Engineer: The target is a PASTA domain-containing protein from Hyphomicrobiales: MPKFTVRRGRRYQATLSLGLLESFASNDMIAERLRTAGFSEVDVEGTGASRSAQAVWANDDATAEMPSQVLSVTEIELA

The starting antibody Fv, with each chain numbered sequentially, is: VH: EVQLVESGGGLVQPGRSLRLSCAASGFFFSLFYMNWVRQAPGKGLEWVSGIYSDGATTSYADSVQGRFTISRDNGKNSLYLQMNSLRAEDTALYFCAKADSLLGFNGPFDVWGQGTMVTVSS VL: QSELTQPRSVSGSPGQSVTISCTGSSSNIGGGNSVHWYQQHPGKAPKLLISGNSNRASGVPDRFSGSKSGNTASLTISGLQAEDEADYYCQSSDGSGTNAVFGTGTDVTVL

Co-folded model of the target and the binder:
């Protein structure tokens, strides 16, 4: 599985690929999962099997595997 | 270098309790649903329990419902199984397993520990 | 308890193909639940072979293939090799979608 580096207080954008049954999940459900994982200021967009997320990493810096459904993670500037 | 390492198994008498632990590393633990799967000697795999990433949503096999409690500590990257009122049929090698799913329904289980043995014998 | 039924054992000679069935019901496999496959050598933890009915896990040789039709999933091992001698389990979710359920397991013997 791909590894990603995230740093405390930095903002990230990711593309999510959802399975068939998962594609019925609301963006709020996906956002709640990201918040539970240690993200804040979560904004999830899109419908169906392809979603886009932006969020701030709120935990200690880490480099680790994410679920295979996280296709990319790109740091973006804070607004 | 994803790793799952179980501990806490042992020999106990029926009616007693044990608490299993699983230490995880190499992945963002809080993004993954976690599971316990057991295997009695010479028998097949039996799913025991799963826990969602929120630490609050849990599920159990009928055979353990009401006796076992799954929990996790995302800050310590650790998964637990509290096993109460143990019976001889609970004798098994207990595996910790991680599901590769963002929304975390039950599988696939892509990484397994080597297991910790629980023997319940009078 | 909902189980997925597999043959107890299957055997074949080196180079042959064997197929392992995994039969559920319209409430699980037939209802669209994905099927995953695991290989387990003696004394070892299970290893994921196939996810999502037909997707090989990383490092799994292409002689392993999976398919699903109706209430039945199948694992085929083409070109059987000695190291393929192991136990094989299918796994899906139950009718509620929340609980994992494993198949009964199949012992593959290479003759």

Analyst: All structures and changes in binding discussed here are predictions rather than measurements.

Engineer: The first trial is heavy F105→H, in CDR-H3, where the phenylalanine has no consistent contact with the target. What happens?

Analyst: The modelled interaction stays about the same. Histidine makes no lasting contact either, so the choice between these rings seems to matter little. The starting design remains the running best.

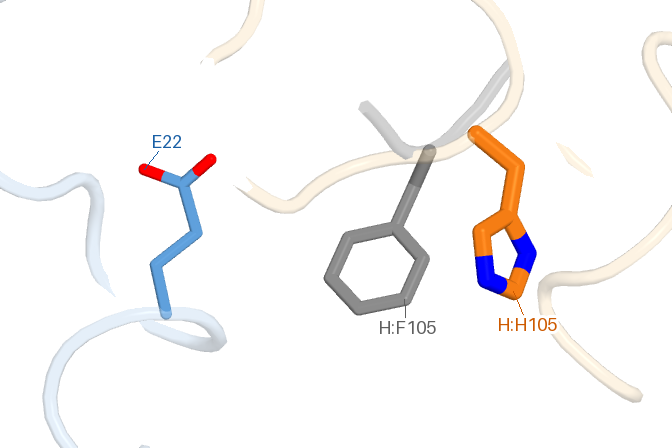
Heavy F105→H near target E22, with the old side chain in gray, the new one in orange and target residues in blue. Dashes in these pictures mark polar contacts in a single prediction; the text follows the consensus of the predictions, so the two can differ.

Engineer: Heavy L103, in the same loop, rests against target E22 and I30. How does L103→R fare?

Analyst: It is less likely to bind, by the model, so leucine stays. The variant has no reliable pose, but a long, charged side chain probably suits the nonpolar I30 poorly, even with acidic E22 nearby.

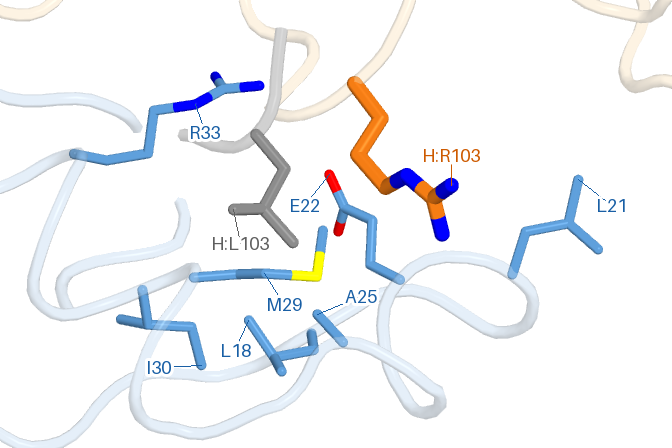
Heavy L103→R, laid onto the earlier design's pose, among target residues including E22, M29, I30 and R33.

Engineer: In CDR-H1, heavy F28 lies against target V6, W57, A62, A64, E65 and M66, and its backbone hydrogen-bonds to that of E65. What about F28→H?

Analyst: The modelled interaction gets weaker, and the swap is dropped. Histidine's contacts are uncertain, though its smaller, more polar ring is likely a poorer match for this largely hydrophobic patch.

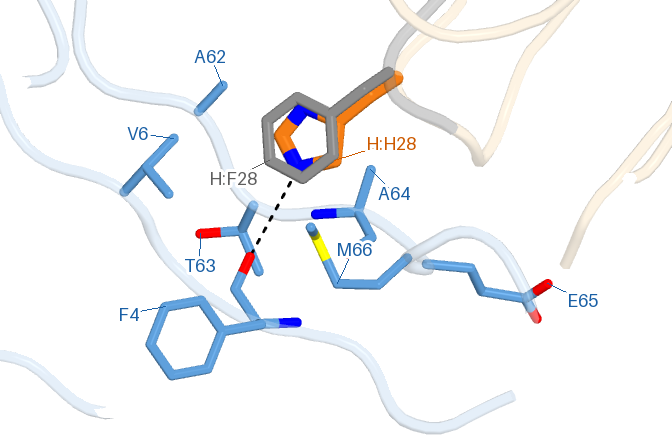
Heavy F28→H beside target residues including V6, A62, A64, E65 and M66.

Engineer: Light G32, in CDR-L1, has no regular partner on the target. What does G32→Y do?

Analyst: It strengthens the modelled interaction and becomes part of the running best. The tyrosine packs against target L20 and L21, plausibly covering hydrophobic helix surface that glycine cannot reach. The gain comes even though heavy E1 now sits near target E65, another negative charge.

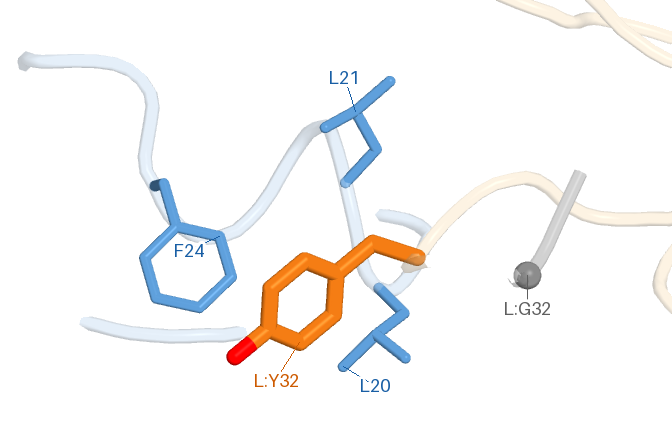
Light G32→Y with target L20, L21 and F24.

Engineer: Heavy D100, in CDR-H3, touches target M1 and S68, and hydrogen-bonds to the side chain and backbone of S68. What comes of D100→Q?

Analyst: The model makes binding far less likely, so aspartate is kept. No dependable pose emerges. Glutamine can form hydrogen bonds, but it is longer and uncharged, which may spoil the fit to S68.

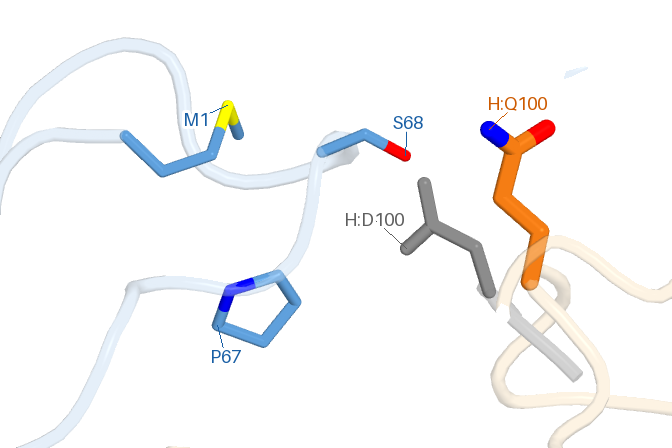
Heavy D100→Q with target M1, P67 and S68.

Engineer: Heavy L31, in CDR-H1, sits against target A37, M66 and P67. And with L31→F?

Analyst: The modelled interaction weakens, and leucine remains. The ring cannot be placed with confidence. Since both residues are hydrophobic, I suspect the trouble is phenylalanine's bulk or flat shape.

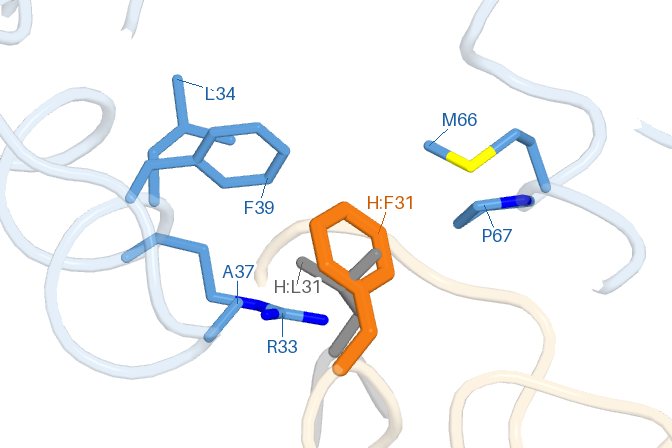
Heavy L31→F among target residues including L34, A37, M66 and P67.

Engineer: In that same loop, heavy G26 shares a main-chain hydrogen bond with target E65. How does G26→L turn out?

Analyst: Binding is less likely, by the model, and the running best is unchanged. There is no trustworthy structure to inspect. Glycine allows backbone angles that leucine disfavors, and the loop may need them to meet E65.

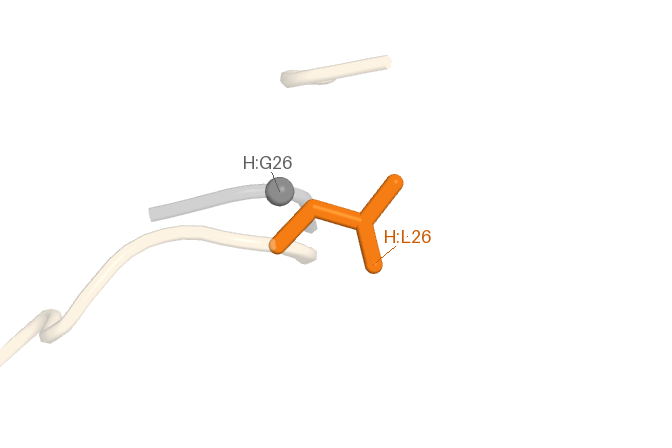
Heavy G26→L, with no target residue close enough to be drawn.

Engineer: In the running best, heavy L102 of CDR-H3 hydrogen-bonds through its backbone to target Q69. What is the effect of L102→G?

Analyst: The modelled interaction gets much weaker, so leucine stays. The variant's pose is unresolved. Glycine could make the same backbone bond, which suggests that the side chain matters, perhaps by steadying the loop or covering nonpolar surface such as target L16, which it touches in the starting design.

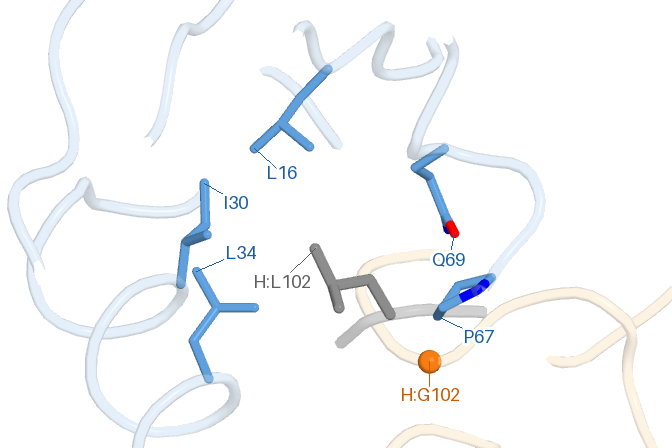
Heavy L102→G with target L16, I30, L34, P67 and Q69.

Engineer: Back at heavy D100, with its M1 contact and hydrogen bonds to target S68, what does D100→L give?

Analyst: A design far less likely to bind, by the model, and it is set aside. Its contacts cannot be read reliably. Leucine branches much as aspartate does, but its side chain cannot hydrogen-bond, so losing the polar link to S68 is a likely cause.

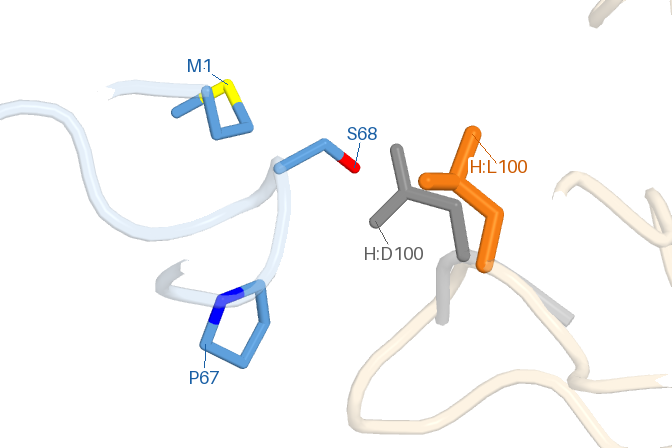
Heavy D100→L with target M1, P67 and S68.

Engineer: And heavy D100→Y, replacing that same partner of target S68?

Analyst: The modelled interaction is again much weaker, and D100 is retained. No clear pose results. Tyrosine's hydroxyl probably lies too far out to stand in for the carboxylate. Taken with glutamine and leucine, this points to a need for a short, acidic hydrogen-bond acceptor.

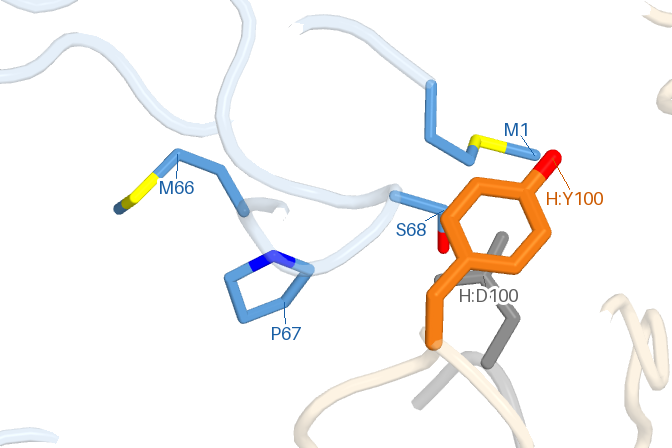
Heavy D100→Y with target M1, M66, P67 and S68.

Engineer: Heavy F109, toward the end of CDR-H3, makes no persistent target contact. What happens with F109→L?

Analyst: The design is more likely to bind, by the model, so the swap joins light Y32 in the running best. Leucine does not engage the target either. Heavy E1 is no longer close to the like-charged target E65, which may help, but direct contacts do not explain the gain.

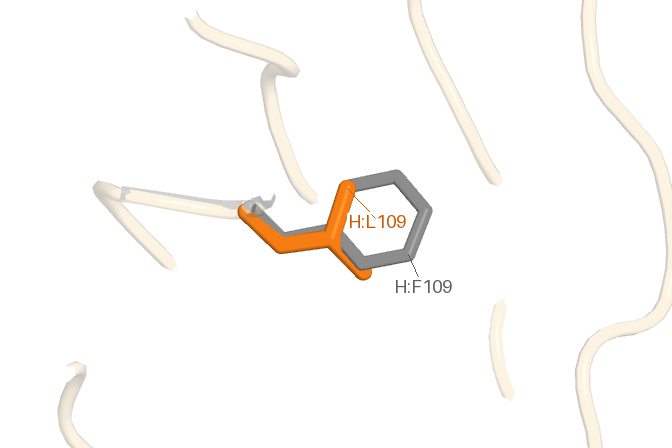
Heavy F109→L, with no target residue near enough to be shown.

Engineer: Heavy L103 now lies against target E22, M29 and I30. How about L103→Y?

Analyst: That greatly weakens the modelled interaction and is not carried forward. Where the tyrosine would sit is unclear. Like arginine, it is larger and more polar than leucine, so this spot appears to prefer a compact hydrophobic group.

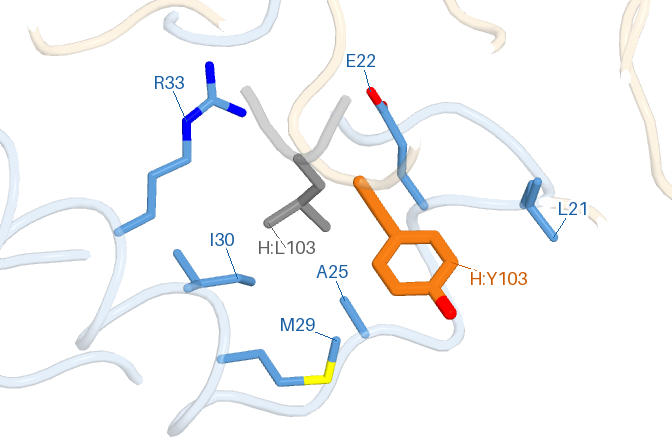
Heavy L103→Y among target residues including E22, M29, I30 and R33.

Engineer: Heavy D54, in CDR-H2, only grazes target T36. What does D54→A change?

Analyst: The design is about as likely to bind, by the model, and the running best keeps D54. Alanine settles against T36, and heavy L103 picks up a contact with target R33, but these bring no clear net benefit. The acidic group seems dispensable here.

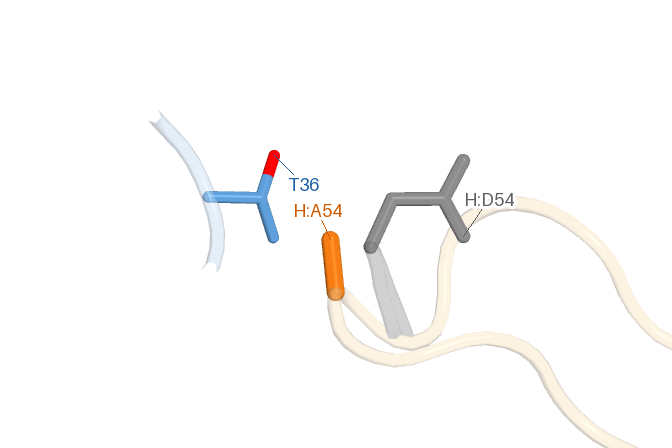
Heavy D54→A with target T36.

Engineer: Heavy F28 still covers target V6, W57, A62, A64 and M66, with its backbone bonded to E65. What follows from F28→E?

Analyst: Binding becomes far less likely, by the model, so phenylalanine stays. The variant cannot be positioned with any certainty. Glutamate would put a charge on a hydrophobic patch, close to acidic E65, which may be why it costs more than histidine does.

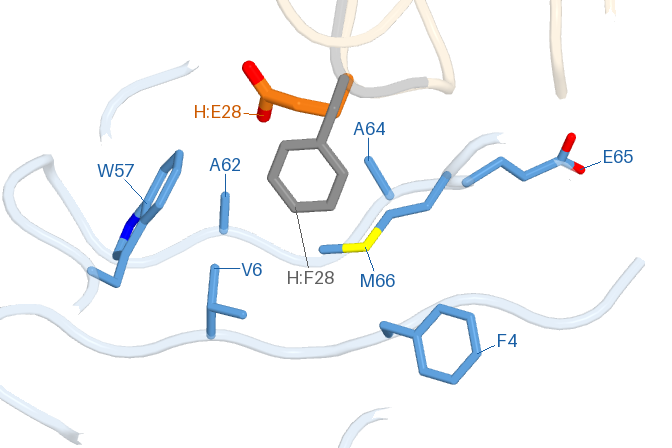
Heavy F28→E, laid onto the earlier design's pose, with target residues including V6, W57, E65 and M66.

Engineer: Returning to heavy D54 and its slight brush with target T36, what about D54→E?

Analyst: The modelled interaction is essentially unchanged, and so is the running best. Glutamate also just skims T36. Neither removing nor lengthening the acid matters much, as one might expect at the rim of an interface.

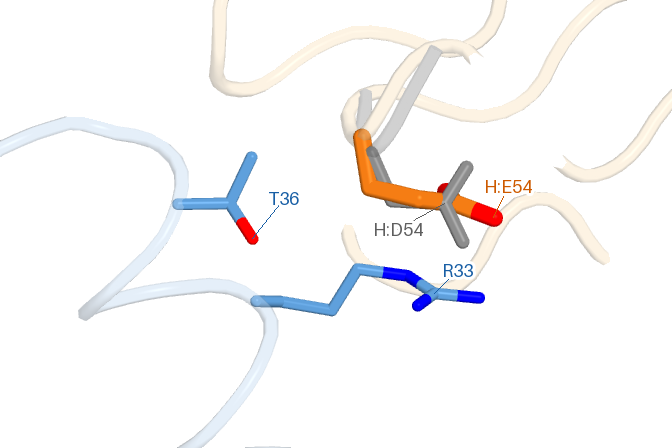
Heavy D54→E with target R33 and T36.

Engineer: Heavy L102 currently touches target L16 and P67, besides its backbone bond to Q69. How does L102→Q do?

Analyst: The modelled interaction becomes much weaker, and leucine is kept. No reliable contacts can be assigned. Glutamine retains similar bulk but is polar, so together with the glycine trial it suggests that hydrophobic character is what counts.

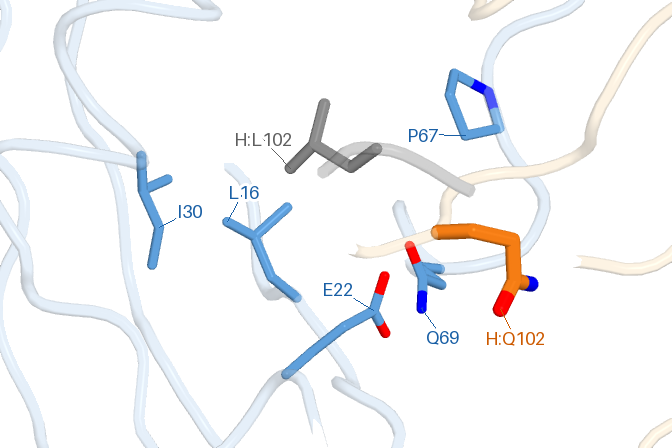
Heavy L102→Q, laid onto the earlier design's pose, with target residues including L16, P67 and Q69.

Engineer: Heavy K98, at the base of CDR-H3, has no stable contact with the target. What does K98→R bring?

Analyst: The modelled interaction gets much stronger, making this the running best. Arginine lies against target M1 and forms a salt bridge with E65. Lysine carries the same charge, so the gain probably comes from arginine's longer reach and its flat guanidinium group, which pairs well with a carboxylate.

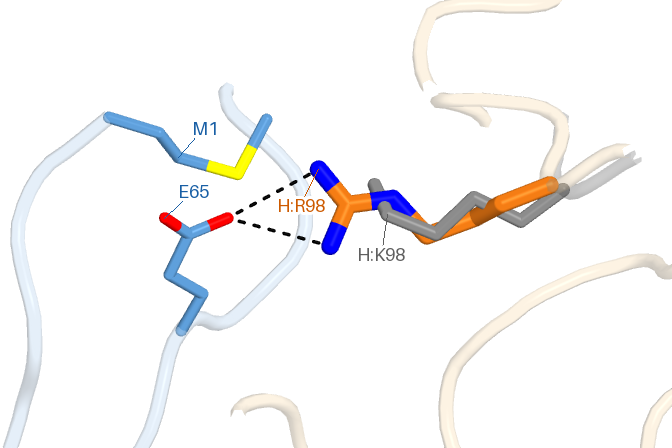
Heavy K98→R with target M1 and E65.

Engineer: Which design is best overall?

Analyst: The one carrying light G32→Y and heavy K98→R/F109→L, which is far more likely to bind than the start, by the model: VH: EVQLVESGGGLVQPGRSLRLSCAASGFFFSLFYMNWVRQAPGKGLEWVSGIYSDGATTSYADSVQGRFTISRDNGKNSLYLQMNSLRAEDTALYFCARADSLLGFNGPLDVWGQGTMVTVSS VL: QSELTQPRSVSGSPGQSVTISCTGSSSNIGGYNSVHWYQQHPGKAPKLLISGNSNRASGVPDRFSGSKSGNTASLTISGLQAEDEADYYCQSSDGSGTNAVFGTGTDVTVL

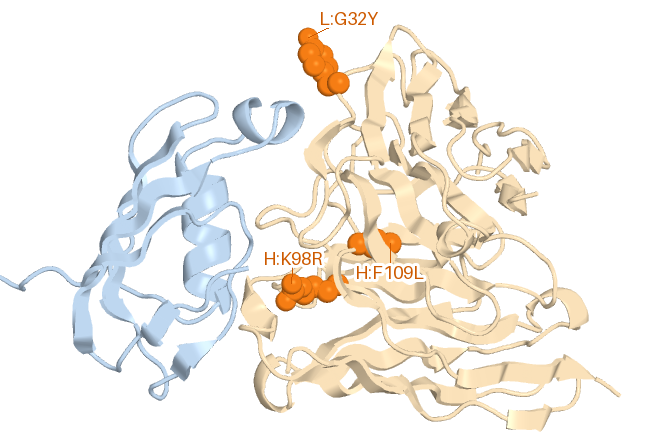
The whole final complex, with the target in pale blue, the binder in pale orange and side chains that differ from the start as orange spheres.

Engineer: So what does this target want from a binder?

Analyst: The predictions favor an interface carried mainly by CDR-H1 and CDR-H3, with closely fitted hydrophobic side chains. On the heavy chain, that means phenylalanine at 28 for the patch around target V6, W57 and M66, and leucines at 31, 102 and 103 for the surface that includes target I30, A37 and P67. Tyrosine at light 32 extends the coverage to target L20 and L21.

Among polar contacts, they favor aspartate at heavy 100 for target S68, arginine at heavy 98 for the side chain of target E65, and glycine at heavy 26 beside its backbone. Leucine is preferred to phenylalanine at heavy 109, apparently through an indirect effect, while heavy 54 and 105 tolerate the swaps tried.

The predictions argue against polar or charged groups at heavy 28, 102 and 103, larger rings at heavy 31 and 103, removing the side chain of heavy L102, and replacing heavy G26 or D100. Every predicted gain here comes from a position that had no consistent target contact, with the established anchors left intact.